Client: The target is an archaeal DUF5611 domain-containing protein: MREYPIKKNHRIDDEMLHSLMKEIFGNVSREGDFLVSSYGSLDVIRVKFSGKNLLVETSSNNKKELYQETISRYNNFIERATGYSAKERKKLLTKI

My starting nanobody, numbered sequentially like the target, is: QVQLQESGGGLVQPGGSLRLSCAASGLTVSDYNMGWFRQAPGKEREFVAMILKLFDIIDYADSVKGRFTISRDNGKNTVYLQMDSLKPEDTAVYYCAANENEDKLLYRPRDVDSWGQGTQVTVSS

Co-folded model of the target and the binder:
Amino acid sequence: MREYPIKKNHRIDDEMLHSLMKEIFGNVSREGDFLVSSYGSLDVIRVKFSGKNLLVETSSNNKKELYQETISRYNNFIERATGYSAKERKKLLTKI
Amino acid sequence: QVQLQESGGGLVQPGGSLRLSCAASGLTVSDYNMGWFRQAPGKEREFVAMILKLFDIIDYADSVKGRFTISRDNGKNTVYLQMDSLKPEDTAVYYCAANENEDKLLYRPRDVDSWGQGTQVTVSS
Repeated sequence: MREYPIKKNHRIDDEMLHSLMKEIFGNVSREGDFLVSSYGSLDVIRVKFSGKNLLVETSSNNKKELYQETISRYNNFIERATGYSAKERKKLLTKI
Repeated sequence: QVQLQESGGGLVQPGGSLRLSCAASGLTVSDYNMGWFRQAPGKEREFVAMILKLFDIIDYADSVKGRFTISRDNGKNTVYLQMDSLKPEDTAVYYCAANENEDKLLYRPRDVDSWGQGTQVTVSS
């Protein structure tokens, strides 16, 4: 399970997250507190809010030919859901 | 600054085993895509193994699949390559590799942001 900080002042609620997952992964369903999608090399992408963070859990299917496309889609999802690009998240990690 | 320090190379007979270590500083191995490449004399660096930051994905070159195992120890900030059933064609300088960009895979030398200095593995018949 990975935890991603949501950028201060980035507005995202449950319905926006649902719509985003449907747009990016092409499917979404609800399982309890989680929104769940599948895409490419990922059989499961489970997402919920946790305070100021987004919690994400994944399960891979090892379809190696889909890794690059899946990673690109996943990272695009995280950027749009949190308001932080991958570069911005990396910058946060190196500020110590 | 990022530094990758390989160790564990040496001379071994065919069928033998070696374990390579890559101790990292200036990066946290769990936050990066990590891998191993090798270069035999007169050849280009070639992919051996990777362990991706995302999705717990591990992959190997076909030539080493089933014989080599990549792993990561977050407590020691170290990546390992366990090499079993070594063959003369495994003889090469082995390089630890990392990239910072989680949008990339780690199959090609041009995808690598940081290299180690290399450690020699020699499998003599």

Where does it sit?

Consultant: Against a helical face including target K64, Y67, I71, Y74, N75 and K90, and strand residues including R2, L42 and T58. All structures and binding effects here are computed, not measured.

Client: I'll compare each variant with the working design, the best so far. Replaced residues are always the binder's, and their partners the target's.

K53's backbone bonds to R2, E102 contacts N75, A86 and R89, D103 bonds to Q68 and N75, and R108 has no steady partner. How does K53->Q/E102->D/D103->E/R108->D change affinity?

Consultant: It probably raises it greatly, making this the working design. Q53 keeps the R2 bond, D102 hydrogen-bonds to N75, and E103's longer chain lies against I71 and S72. Binder D31 and E100 gain backbone bonds to K90, though E100 loses its salt bridge there. No single replacement can take the credit.

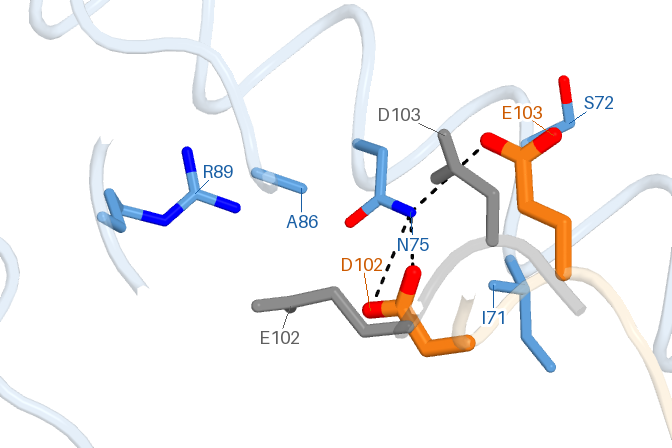
D103->E and E102->D near target I71, S72, N75, A86 and R89, with old side chains gray, new ones orange and target residues blue. Dashes in these pictures mark polar contacts in a single prediction; the text counts only contacts that most of the models share.

Client: D31 has that backbone bond to K90; D113 makes no lasting contact. Classify D31->T/D113->G.

Consultant: Affinity-enhancing in the prediction, so it carries forward. T31 keeps the bond and nestles against K90 and L93. Threonine's methyl group plausibly suits leucine and lysine's hydrocarbon stem.

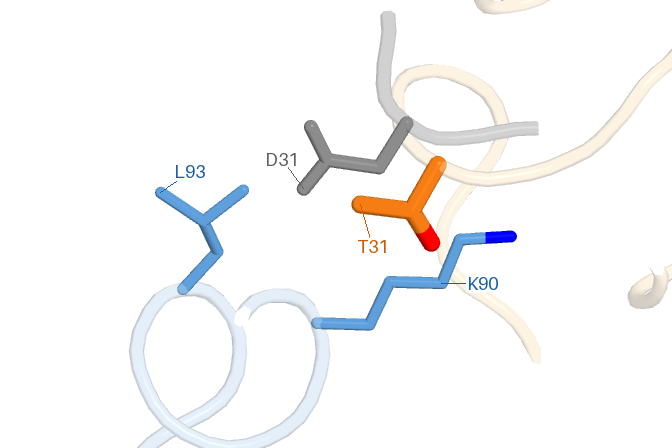
D31->T beside target K90 and L93.

Client: L54 rests on I71 and Y74, and D59 salt-bridges K64. Is L54->G/D59->I a gain or a loss?

Consultant: Seemingly a large loss, with no reliable pose predicted. Glycine removes a hydrophobic side chain and isoleucine removes a charge; either could be responsible.

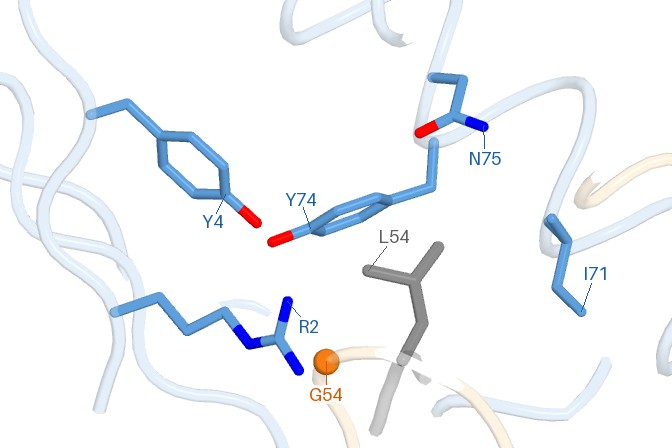
L54->G laid onto the earlier pose, near target R2, Y4, I71, Y74 and N75.

Client: Q53 holds R2 through its backbone, while F55 sits among L42, T58, I71 and Y74. Briefly: Q53->N/F55->Y and binding?

Consultant: Predicted to impair it severely. N53 keeps its bond, but Y55 loses I71, and binder D102 releases N75. The added hydroxyl may fit poorly in this largely nonpolar patch.

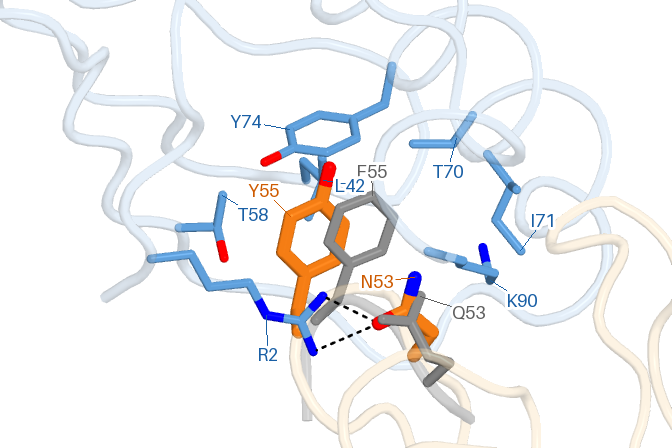
F55->Y and Q53->N near target R2, L42, T58, I71 and Y74.

Client: Take F55 in that patch, D59 on K64, E100 bonded to K90, and L105 on Y67. How does F55->L/D59->Q/E100->Y/L105->F alter recognition?

Consultant: Predicted recognition worsens sharply, and no dependable pose emerges. Losing an aromatic ring and two acids together may be too much, but the causes can't be separated.

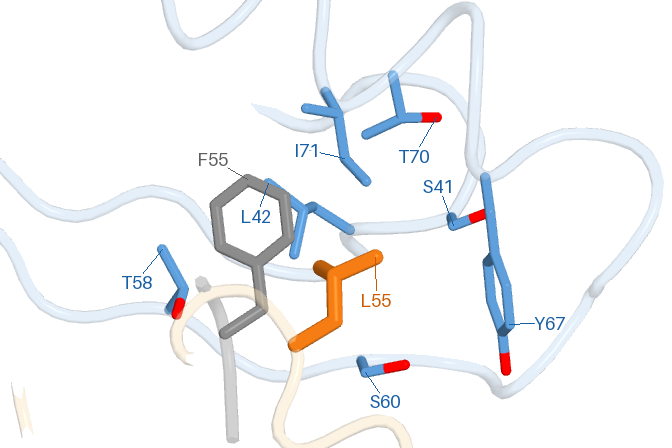
F55->L near target L42, T58, S60, Y67 and I71.

Client: Neither N101 nor R110 touches the target steadily. Assess whether N101->D/R110->S damages binding.

Consultant: It doesn't; predicted binding improves, and this becomes the working design. Neither new residue finds a partner, so contacts don't explain it. A more negative CDR3 might suit the target's lysines and arginines.

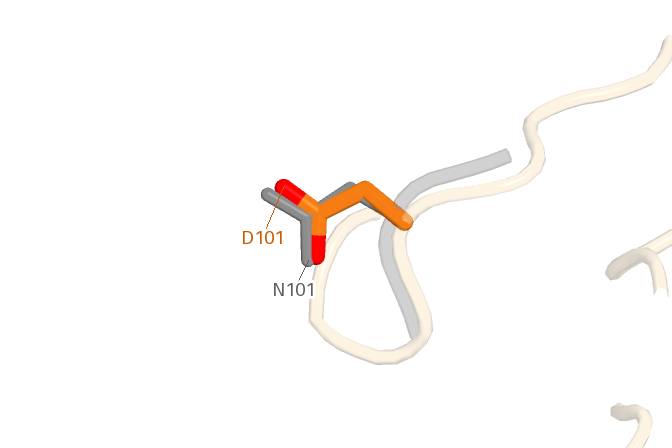
N101->D, with no target residue close enough to draw.

Client: L54 leans on I71 and Y74, and D59 pairs with K64. What does L54->W/D59->T do to affinity?

Consultant: It probably lowers it greatly; the prediction finds no convincing placement. Tryptophan may be too bulky, and threonine cannot form the salt bridge.

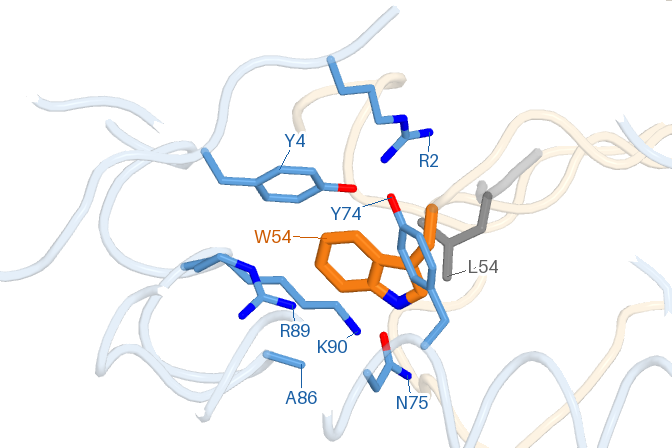
L54->W near target R2, Y4, Y74 and N75.

Client: T31 contacts K90 and L93, Q53 bonds to R2, D59 pairs with K64, and Y107 grazes K64 and Y67. How would you classify T31->D/Q53->V/D59->H/Y107->W?

Consultant: Strongly affinity-reducing, as modelled. V53 keeps the backbone bond and W107 settles against K64 and Y67. But D31 gives up threonine's packing, and H59 touches K64 without a salt bridge, which likely outweighs the added contact.

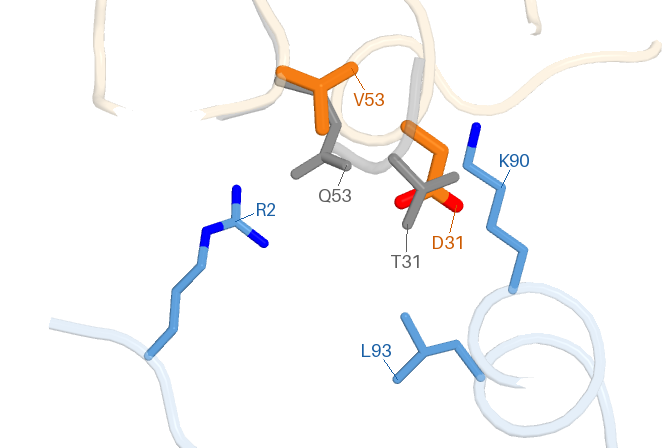
T31->D and Q53->V near target R2, K90 and L93.

Client: Q53 has its R2 bond; F55 has its hydrophobic patch and a backbone bond to S60. Gain or loss for Q53->Y/F55->L?

Consultant: A predicted loss. Y53 adds a hydrogen bond to R2 and lies against R2 and K90, yet L55 no longer reaches T58 or I71. Leucine seems too small to fill the patch.

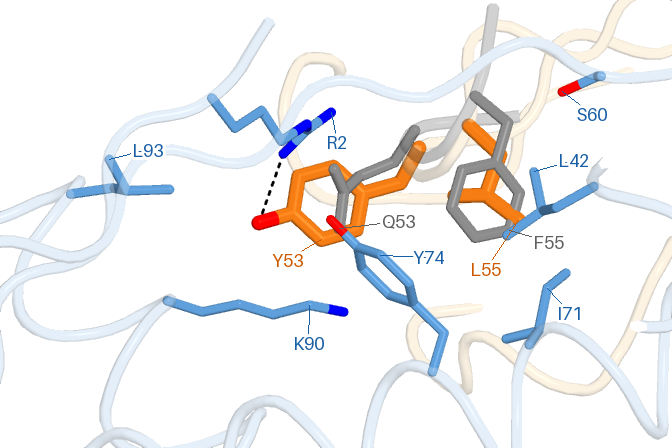
F55->L and Q53->Y near target R2, L42, I71, Y74 and K90.

Client: I57 touches Y67, D102 engages N75 and K90, E103 bonds to S72, and Y107 skims K64 and Y67. In brief, I57->M/D102->R/E103->L/Y107->R?

Consultant: Expected to impair binding badly. M57 and L103 add packing, but R102 forfeits both aspartate contacts and sits near target R89, where repulsion is likely. Binder T31 also loses its hold on K90 and L93.

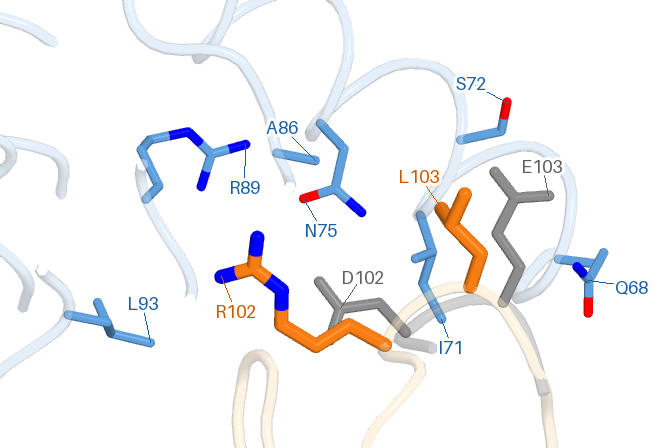
E103->L and D102->R near target I71, S72, N75 and R89.

Client: F55 spans L42, T58, I71 and Y74, while Y107 only brushes K64 and Y67. How does F55->L/Y107->H affect recognition?

Consultant: It worsens greatly in the model. L55 keeps only L42 and Y74, and H107 has no steady partner. Again, an underfilled patch is a plausible cause.

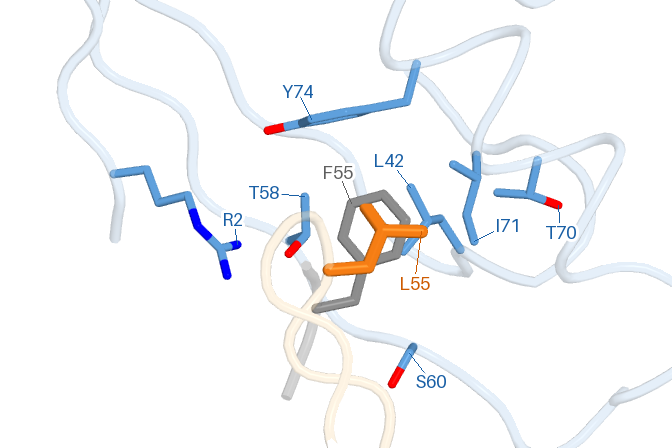
F55->L near target L42, T58, I71 and Y74.

Client: I57 lies on Y67; D102 hydrogen-bonds to N75 and salt-bridges K90. Does I57->T/D102->N damage binding?

Consultant: It does; predicted binding suffers heavily. T57 still meets Y67 and N102 still bonds to N75, but the salt bridge is gone. That suggests the charge matters, though threonine also offers less nonpolar surface.

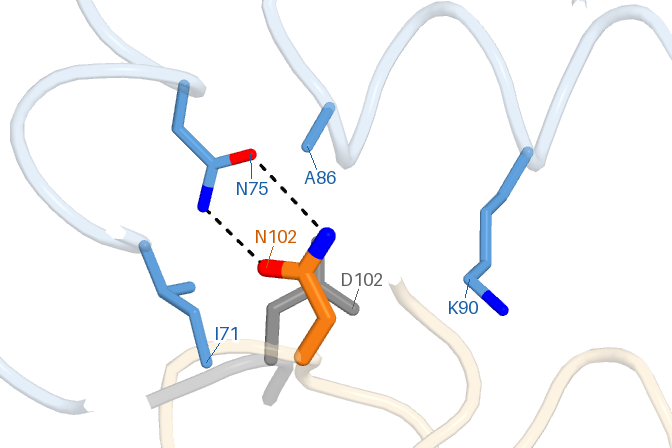
D102->N near target I71, N75, A86 and K90.

Client: T31 sits against K90 and L93, and D102 links N75 and K90. How does T31->W/D102->I change affinity?

Consultant: It probably lowers it substantially. W31 reaches R2, Y4 and L93 but drops K90, while I102 merely rests against N75. Extra hydrophobic surface apparently cannot replace the polar links.

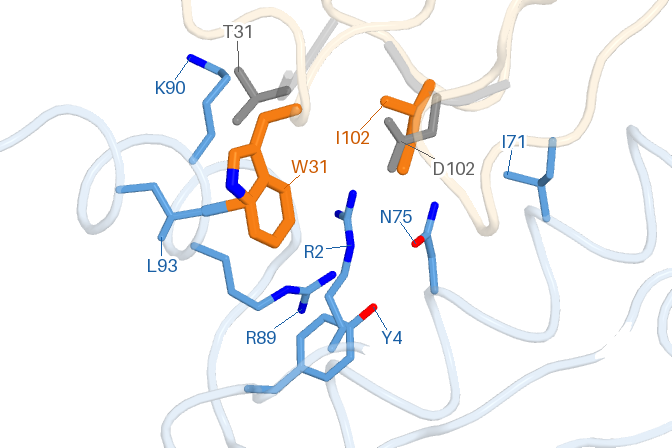
T31->W and D102->I near target R2, Y4, N75, K90 and L93.

Client: T31 contacts K90 and L93; D56, D108 and S110 lack steady partners. Classify T31->N/D56->G/D108->R/S110->R.

Consultant: Affinity-reducing, by prediction. N31 keeps the backbone bond but not the packing. The others stay out of contact, though they make the binder more positive, perhaps unhelpfully near this site's basic residues.

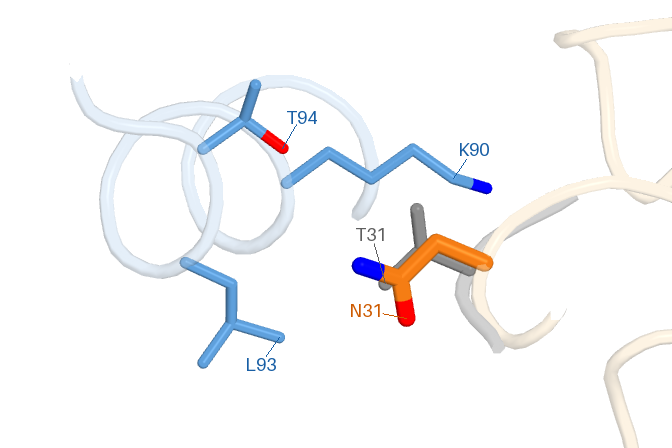
T31->N near target K90, L93 and T94.

Client: With T31 on K90 and L93, and L54 on I71 and Y74, is T31->S/L54->F a gain or a loss?

Consultant: Seemingly a heavy loss in the model. S31, lacking the methyl, scarcely reaches its partners. F54 adds L42 and T70, but binder F55 loses L42 and I71, suggesting the two rings compete for space.

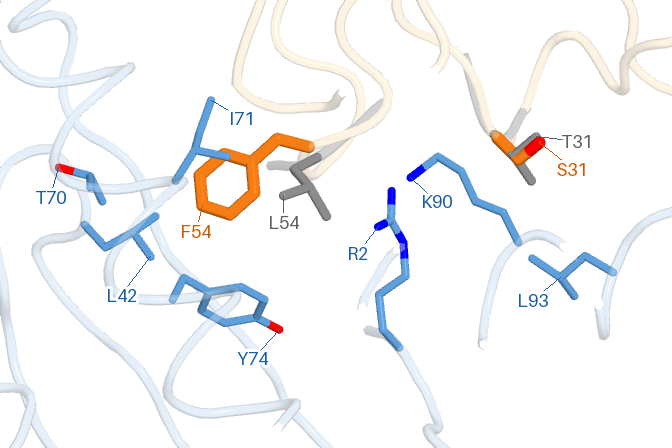
L54->F and T31->S near target L42, T70, I71, K90 and L93.

Client: T31 and L54 start with those same partners, I57 touches Y67, and L105 touches Y67 and Q68. Briefly: T31->K/L54->F/I57->V/L105->V?

Consultant: Predicted to impair binding greatly. K31 retains only L93, V57 keeps Y67, and V105 trades its packing for a backbone bond to Q68. F54 again appears to crowd binder F55 off L42 and I71.

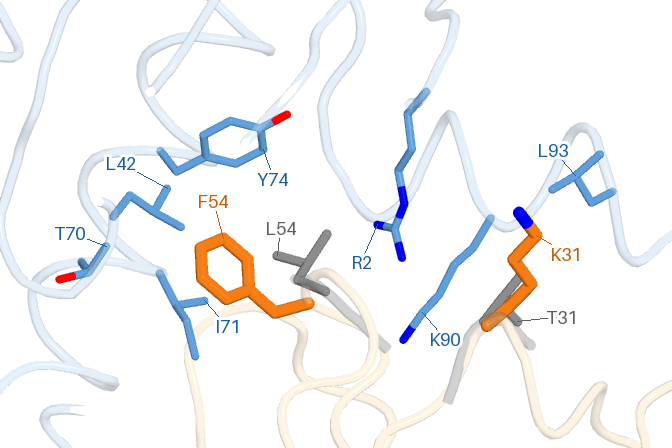
L54->F and T31->K near target L42, T70, I71, K90 and L93.

Client: D102 holds N75 and K90, and E103 holds S72. How does D102->P/E103->D alter recognition?

Consultant: Computed recognition is much worse. P102 only grazes I71 and A86, while D103 bonds to Q68 and N75 instead of S72. Proline removes the salt bridge and may also distort the loop.

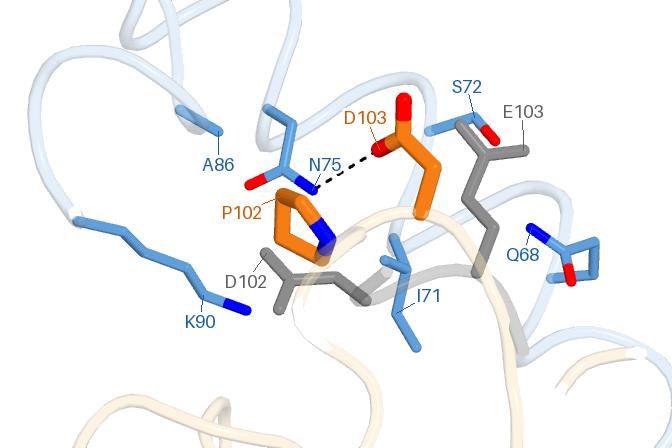
E103->D and D102->P near target Q68, S72, N75 and K90.

Client: T28 just brushes T94, and L54 rests on I71 and Y74. Assess whether T28->H/L54->D harms binding.

Consultant: It does; predicted binding drops steeply. H28 meets L93 and D54 hydrogen-bonds to Y4, but position 54 loses I71 and binder F55 loses T58. A charge is probably costly on this nonpolar surface.

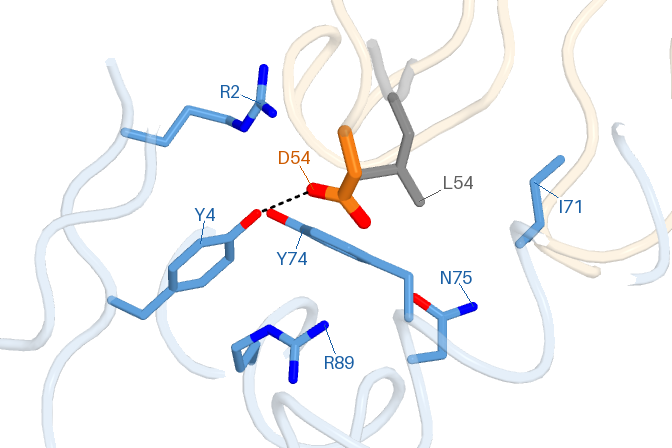
L54->D near target Y4, I71 and Y74.

Client: L54 contacts I71 and Y74, I57 contacts Y67, E103 bonds to S72, and L105 contacts Y67 and Q68. How does L54->P/I57->L/E103->P/L105->F change affinity?

Consultant: It probably lowers it greatly. P54, L57 and F105 retain the old partners, but P103 shifts to Q68 and I71. Binder T31 and Q53 lose their backbone bonds, perhaps because the prolines reshape the loops.

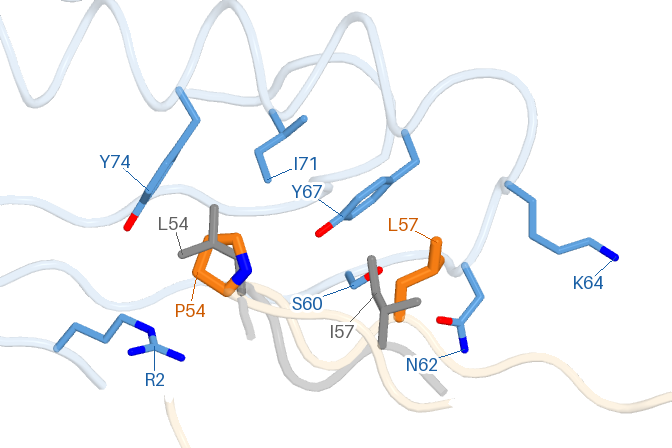
L54->P and I57->L near target R2, Y67, I71 and Y74.

Client: Which design comes out best overall?

Consultant: The one combining K53->Q/E102->D/D103->E/R108->D, D31->T/D113->G and N101->D/R110->S. It has a confidently modelled interface and is predicted to bind far better than the start: QVQLQESGGGLVQPGGSLRLSCAASGLTVSTYNMGWFRQAPGKEREFVAMILQLFDIIDYADSVKGRFTISRDNGKNTVYLQMDSLKPEDTAVYYCAANEDDEKLLYDPSDVGSWGQGTQVTVSS

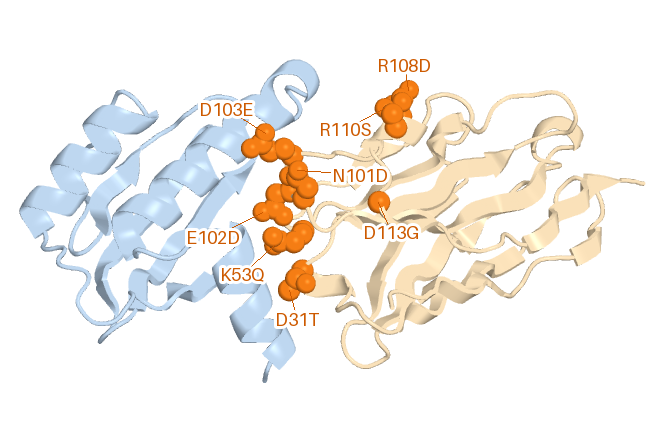
The final complex, target pale blue and binder pale orange, with side chains differing from the start as orange spheres.

Client: What does this target want from a binder?

Consultant: The predictions favor a hydrophobic centre with acids around it. Binder L54 and F55 cover target I71 and Y74, with the ring also reaching L42 and T58, while I57 and L105 cover Y67. Binder D59 and D102 pair with target K64 and K90, D102 also bonds to N75, and E103 reaches S72. Threonine at binder 31 suits target K90 and L93, and binder 53 and 100 contribute backbone bonds.

The predictions disfavor changing leucine's size or polarity at binder 54, leucine or tyrosine at 55, losing the acid at 59 or 102, and adding prolines or arginines to CDR3. Every variant combines replacements, so each of these preferences is an inference.